Mutational analysis of a nanobody designed against a Puccinia striiformis secreted protein

The target is a secreted protein from Puccinia striiformis.

Target sequence: MNFSSFSMMLILGLIHCGATYARFPCNNPAYPGPHQATCSRPMKPSDFDPDFPPKKRERWMKSMSIVAPAKPSGGHLTCEHVSIDGHPSEKDKCCKFPKPLEAGNHDNYFNSILATLCYNA

Starting nanobody, numbered sequentially rather than by an antibody scheme: QVKLQESGGGLVQPGESLTLSCAVSVRLFSSYTLGWYRQAPGKQREMVASIPNLASPKYLDSVKGRFTVSRDNTKNTVKLQMNSLKPEDTAIYYCNADPGFSDSSDGYWGQGTQVTVSS

This is the structural model for those sequences.
């Protein structure tokens, strides 16, 4: 029985297809349950209302991120070339939000909260 | 321009209910603590209810069990359900969006809506 050759061909096929497509499955077994493929970037000055209090703005700039759902691409999800409210995505996350992010929308979270909801992809 | 718009105030009899609503146009709404404050003539403004994102609300002791605050992060709204209203609840009620975790004079405030409970 040539089980080793079949397993090698199957593994190589999955790795090759996975390398082409798999930025996002959110399937890390250390973090069970369904996670949403999520893109994030740090805060930018343009994210704030013009009259946002300056002392709080300085704090939020250091401690908060903007998040959006990963986009579909070729049968998988990706953050490649994702723009979140006018700025490029910088990090790929797998997140368990209380309510899933809707396509075309973005939201904001303190980084300390994201660390409790998300793992890095 | 940031705008907080209260609605739902009015004149009611003791024991009746009102629902206040506030539409909040801030960017980054999910990161604000939303709240309802009230001020009667000649008195200092006091916190009635406060609701952080993803955490339990807080209430003034005298309204616990009668008032319920809620938020909708999709519609950028905060509501105050006021049941079993008493004459001492008479005040101008203000919506507040606070970008910090402290008592805040730095946040955004609505113009207020009058609630009058007359015997």
């Amino acid at each position: 029985m040539n089980f080793s050759s079949f397993s090698m061909m199957l593994i190589l096929g999955l790795i090759h297809c996975g390398a082409t497509y798999a930025r996002f499955p959110c399937n890390n077994p250390a973090y069970p349950g369904p996670h949403q493929a999520t893109c994030s970037r740090p805060m930018k000055p343009s994210d704030f209302d013009p009259d946002f209090p300056p002392k709080k703005r300085e704090r939020w700039m250091k401690s908060m991120s903007i998040v959006a759902p990963a986009k579909p691409s070729g049968g998988h999800l990706t953050c490649e070339h994702v723009s979140i409210d006018g700025h490029p995505s910088e990090k790929d996350k797998c997140c368990k939000f209380p309510k899933p992010l809707e396509a075309g929308n973005h939201d904001n979270y303190f980084n300390s909260i994201l660390a409790t909801l998300c793992y890095n992809a | 321009q940031v705008k907080l718009q209260e609605s739902g105030g009015g004149l009611v009899q003791p024991g009746e209910s009102l629902t206040l609503s506030c539409a909040v146009s801030v960017r980054l709404f999910s990161s604000y603590t939303l709240g309802w404050y009230r001020q009667a003539p000649g008195k200092q403004r006091e916190m009635v209810a406060s609701i952080p994102n993803l955490a339990s609300p807080k209430y003034l002791d005298s309204v616990k069990g009668r008032f319920t605050v809620s938020r909708d992060n999709t519609k950028n709204t905060v509501k105050l359900q006021m049941n079993s209203l008493k004459p001492e609840d008479t005040a101008i009620y203000y919506c507040n969006a606070d970008p910090g975790f402290s008592d805040s004079s730095d946040g955004y405030w609505g113009q207020g809506t009058q609630v009058t409970v007359s015997s």

Nothing here is measured; all structures and outcomes are computed predictions.

For Y108N, predicted affinity is essentially flat, and the starting design remains the incumbent, the best so far. In CDR3, Y108 hydrogen-bonds to and rests against target D51, whereas asparagine makes no steady contact. Binder V2 loses target D49, but binder K3 gains a salt bridge to target D51, which may compensate.

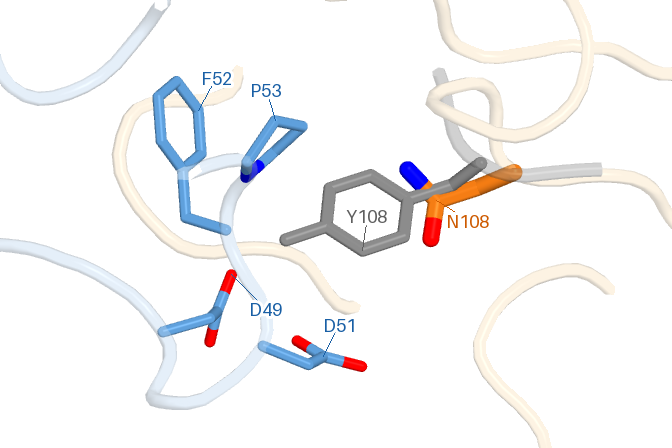
Y108N, with the old side chain gray, the new one orange and target D49, D51, F52 and P53 blue. Only one of the repeated predictions is pictured each time, with dashes for its possible hydrogen bonds; some don't hold up in repeat predictions, and the text doesn't count them.

The L54G/F101Y/D106G variant, built from the incumbent, is predicted to be the weaker binder. The glycines remove contacts from CDR2 L54 to target P98 and from CDR3 D106 to target P53, while CDR3 residue 101 shifts from target R59 to K56. Lost packing and added flexibility are plausible causes.

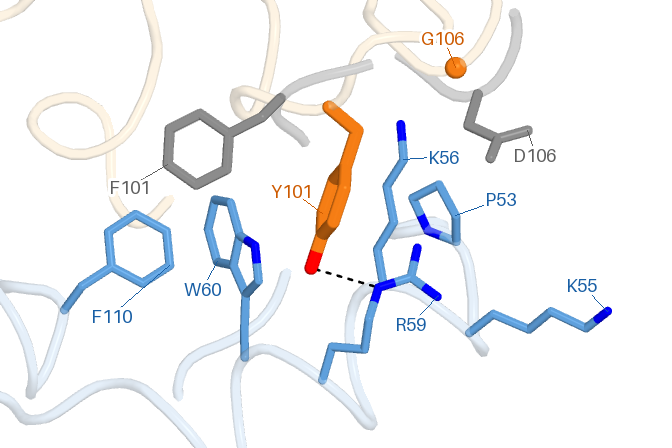
F101Y and D106G, with target P53, K56, R59 and W60.

Predicted binding after S30G/Y32S is far weaker. In CDR1, S30 hydrogen-bonds to target D107 and Y32 lies against target F52 and W60. The variant, lacking both that serine hydroxyl and the ring, cannot be placed reliably on the target. Either loss could be responsible.

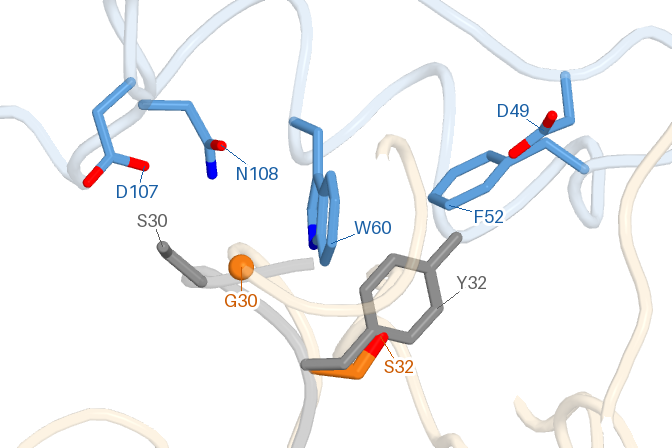
S30G and Y32S laid onto the incumbent's pose, with target F52, W60 and D107.

Modelled binding by the L28S/S30H/Y32L variant trails the incumbent's by a wide margin, and its pose is uncertain. Besides altering the same two CDR1 positions, it removes L28, which nestles among target M43, F48, W60 and N108. Serine probably suits this largely hydrophobic site poorly, though its effect is not isolated.

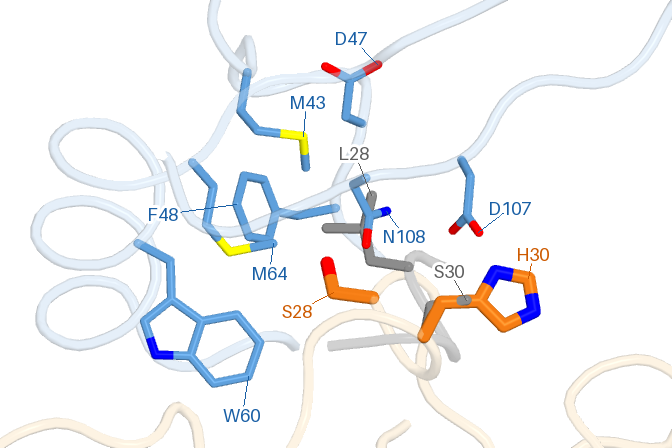
L28S and S30H, with target M43, F48, W60, D107 and N108.

For Y32F/S104G, predicted affinity is up, and the variant becomes the incumbent. In CDR1, F32 retains the packing with target F52 and W60, and S31 gains a backbone hydrogen bond to target N108. CDR3 residue 104 has no steady contact before or after. The tyrosine hydroxyl seems dispensable beside these aromatic partners, but either mutation could supply the gain.

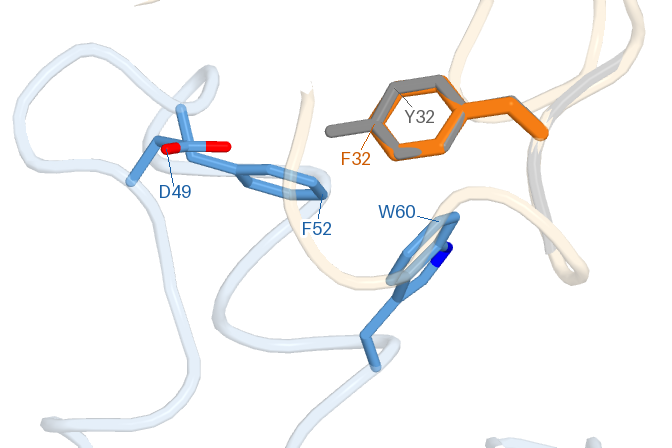
Y32F, with target D49, F52 and W60.

Built from this incumbent, the R27S/L28S variant is predicted to be much the weaker binder, with no dependable pose. CDR1 R27 had hydrogen-bonded to the backbone of target S46 and D47 and formed a salt bridge with target D85. Two serines probably replace neither its reach and charge nor the hydrophobic bulk of binder L28.

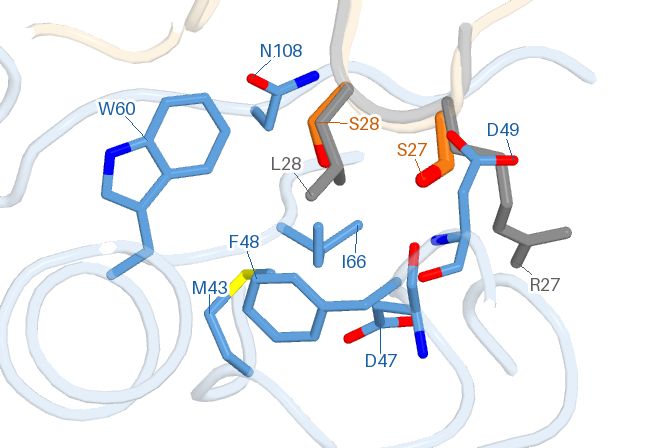
R27S and L28S laid onto the incumbent's pose, with target M43, D47, F48, D49 and W60.

Computed binding after V26D/L54I is far weaker, leaving the new contacts uncertain. CDR1 V26 had only grazed target D49, while CDR2 L54 lay against target P98 and Y109. Aspartate may be repelled by target D49, or the β-branched isoleucine may fit poorly.

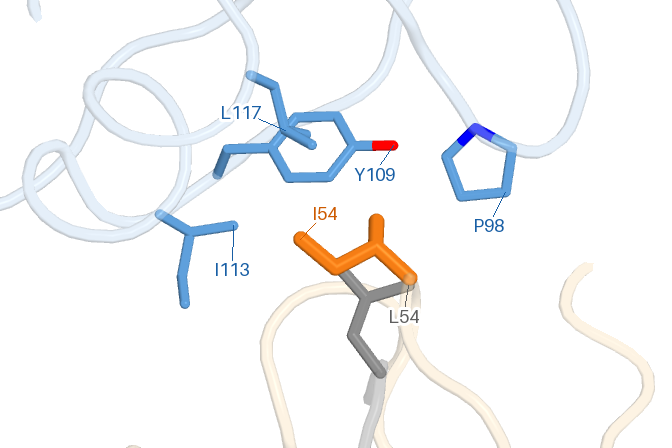
L54I, with target P98, Y109, I113 and L117.

Predicted binding by the L54W variant falls short of the incumbent's. The larger CDR2 side chain keeps target Y109 and trades target P98 for I113. Two hydrogen bonds disappear elsewhere, from the binder's S31 backbone to target N108 and from binder Y108 to target D51, suggesting that the indole unsettles this version of the interface.

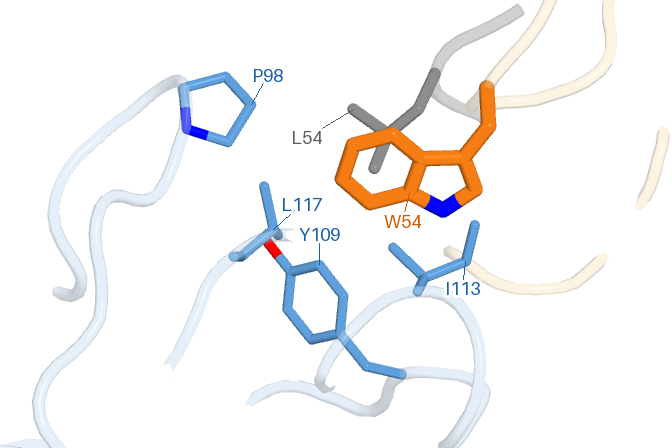
L54W, with target P98, Y109, I113 and L117.

For G107P, predicted affinity is down. CDR3 G107 brushes target P53, whereas proline makes no steady contact. Binder R27 gains target F48, but binder S31 and P99 lose backbone hydrogen bonds to target N108 and W60, respectively, and binder D106 loses a salt bridge to target K56. Proline's rigid backbone may distort the loop.

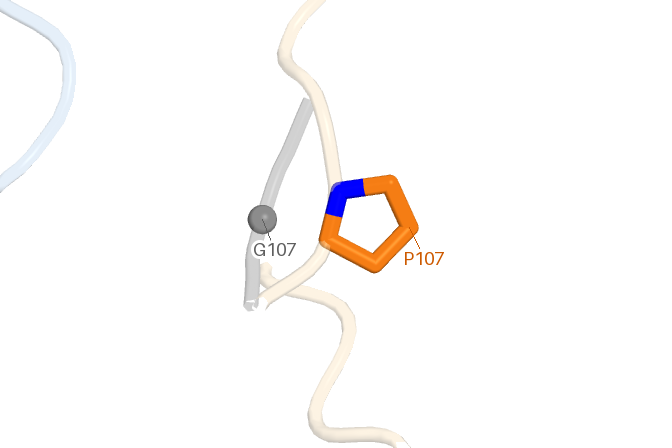
G107P, with no target residue close enough to draw.

The L28Y/Y108V variant, derived from the incumbent, is predicted to bind far more weakly and has no reliable placement. Tyrosine may be too large for the site of CDR1 L28. In CDR3, valine cannot reproduce the hydrogen bonds from Y108 to target D51 and the backbone of target F52.

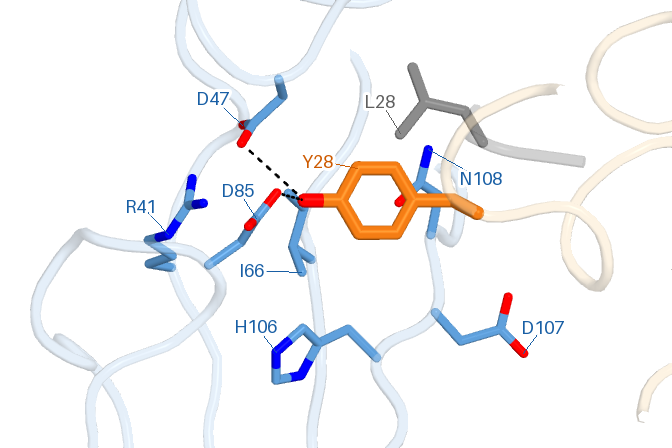
L28Y, with target R41, D47, I66, D85 and N108.

Predicted binding after S31G is stronger, and the mutation is carried forward. CDR1 S31 had pressed against target W60, M64 and F110 and hydrogen-bonded to target N108; glycine only skims these residues. However, binder L28 regains a backbone hydrogen bond to target N108 seen in the starting design. Removing the side chain may let the loop settle more favorably.

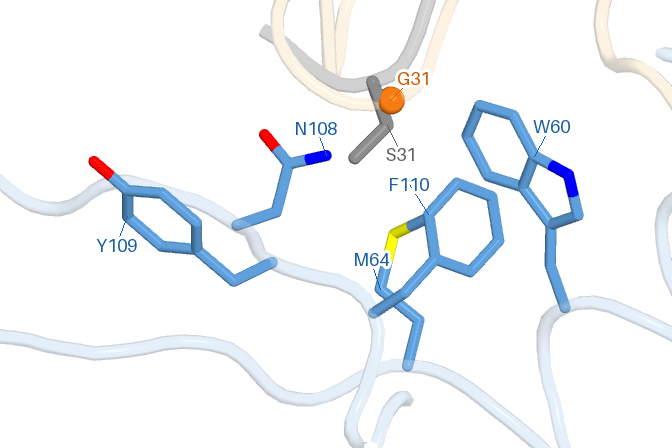
S31G, with target W60, M64, N108 and F110.

Modelled binding by the F101Y variant resembles that of the incumbent, which stays. CDR3 F101 rests on target R59 and F110, whereas tyrosine makes only glancing contact with target K56 and R59. That particular packing appears to contribute little.

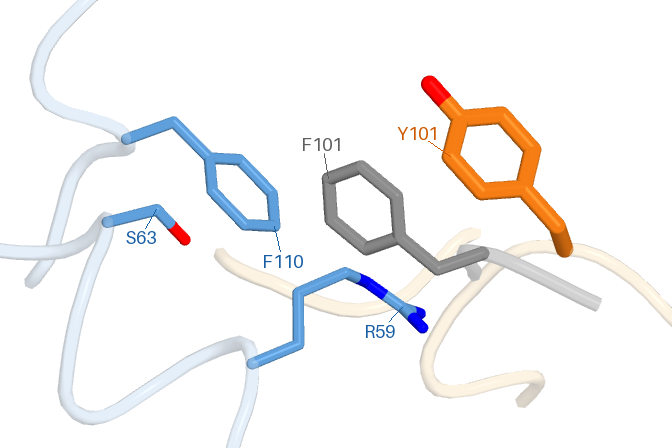
F101Y, with target R59, S63 and F110.

For L54W, now alongside binder G31, predicted affinity is about flat, and the mutation is not kept. The CDR2 indole gives up target P98 but covers target Y109, F110 and I113. This time no hydrogen bonds are lost elsewhere, which may explain why the earlier penalty disappears.

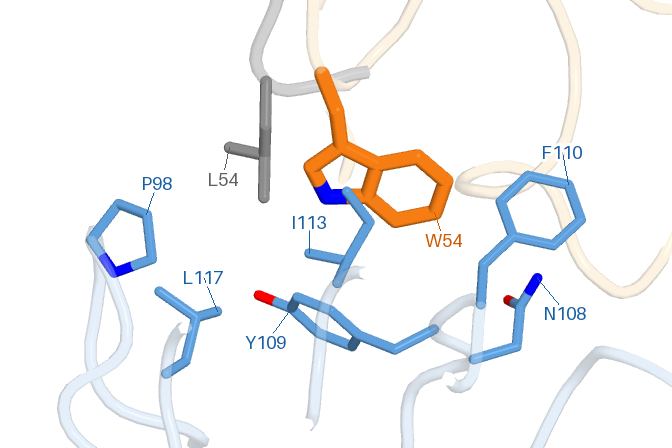
L54W, with target P98, Y109, F110 and I113.

Built from the incumbent, the CDR3 variant P99M/F101D/D103Q is predicted to bind about equally well and is set aside. M99 keeps proline's contacts with target F52, K56 and W60, adding target P53 and a backbone hydrogen bond to target R59. Binder D101 replaces aromatic packing with salt bridges to target K56 and R59, while residue 103 stays unengaged. The cost of desolvating charges, and a lost hydrogen bond from binder Y108 to target F52, may offset these additions.

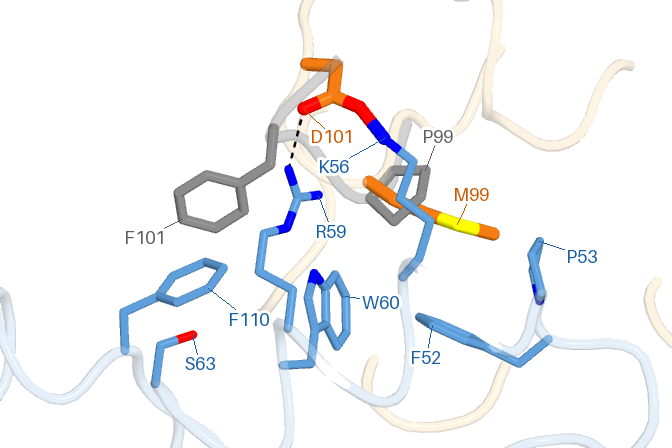
P99M and F101D, with target F52, P53, K56, R59 and W60.

Computed binding after G31L/N53F is far weaker, and no trustworthy pose emerges. CDR1 G31 had sat close to target W60, M64, N108 and F110, and CDR2 N53 lightly touched target Y109 and I113. Either bulky replacement may crowd the interface, despite having hydrophobic neighbors.

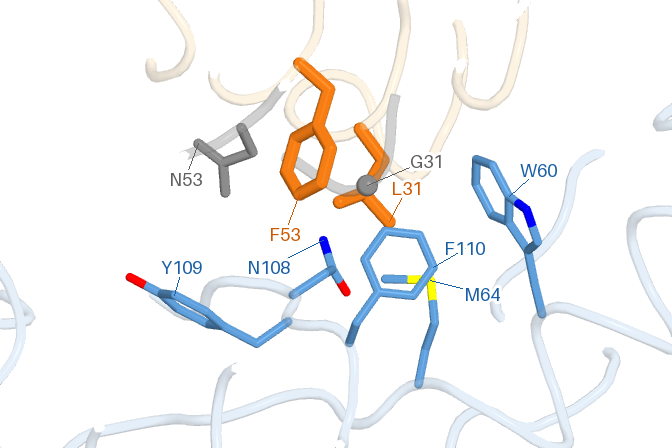
G31L and N53F, with target W60, M64, Y109 and F110.

Predicted binding by the L54W/D98N/D106G variant surpasses the incumbent's, and all three mutations are kept. CDR2 W54 again covers target Y109, F110 and I113. CDR3 residues 98 and 106 have no steady contact before or after, but binder F101 now leans on target P53 and K56. Since L54W alone was neutral in this background, the gain seems to need at least one aspartate replacement, perhaps through reshaping of CDR3.

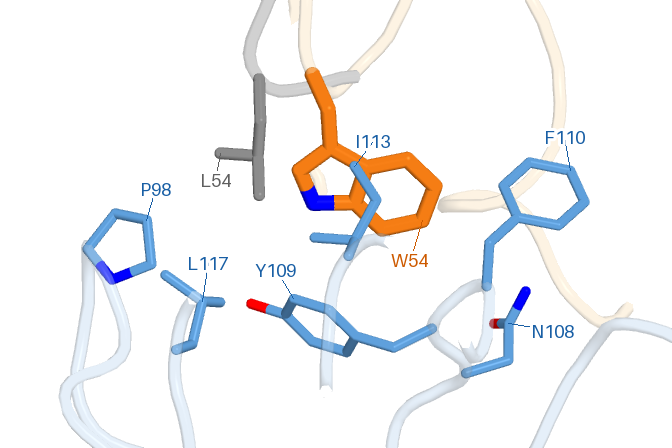
L54W, with target P98, Y109, F110 and I113.

For S30K/G100E/Y108W, predicted affinity is sharply down. CDR1 K30 turns a hydrogen bond with target D107 into a salt bridge. In CDR3, E100 touches target K56 but loses glycine's backbone hydrogen bond to it, and W108 keeps target D51 while exchanging a hydrogen bond to target F52 for packing against F52 and P53. Binder F101 loses target P53 and K56. CDR3 may be displaced, although the contacts do not fully explain so large a drop.

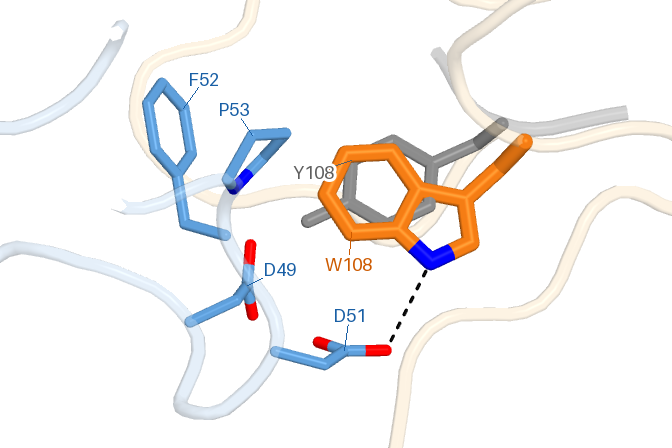
Y108W, with target D49, D51, F52 and P53.

The best design carries S31G, Y32F, L54W, D98N, S104G and D106G. It is predicted to bind far more strongly than the starting nanobody, with a confidently modelled interface.

Final sequence: QVKLQESGGGLVQPGESLTLSCAVSVRLFSGFTLGWYRQAPGKQREMVASIPNWASPKYLDSVKGRFTVSRDNTKNTVKLQMNSLKPEDTAIYYCNANPGFSDGSGGYWGQGTQVTVSS

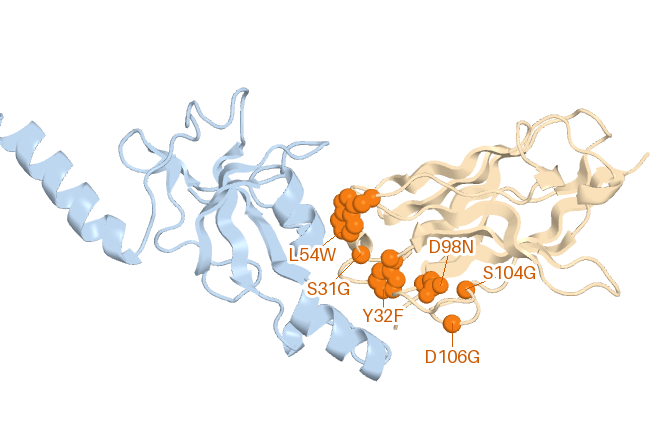
The final complex, with the target pale blue, the binder pale orange and the side chains that differ from the start as orange spheres.

The predictions favor a binder anchored through CDR1. There, a long, cationic R27 meets target D47, D49 and D85; an aliphatic L28 fits among target M43, F48 and W60; a small, polar S30 bonds to target D107; and an aromatic F32 lies against target F52 and W60. Glycine is preferred at binder position 31, the only gain traced to a single mutation.

In CDR2, they favor a hydrophobic residue at position 54 facing target Y109, either leucine or, depending on the background, tryptophan. In CDR3, the favored arrangement has P99 against target F52 and W60, G100 bonding through its backbone to target K56, and Y108 bonding to target D51, with uncharged residues at binder positions 98 and 106. Binder positions 99, 101 and 108 tolerate some substitution.

The predictions disfavor proline at binder position 107. On the evidence of combined mutations only, they also disfavor shrinking binder residues 27, 28 or 32, adding bulk at 28, 31 or 53, and placing acidic side chains at 26 or 100.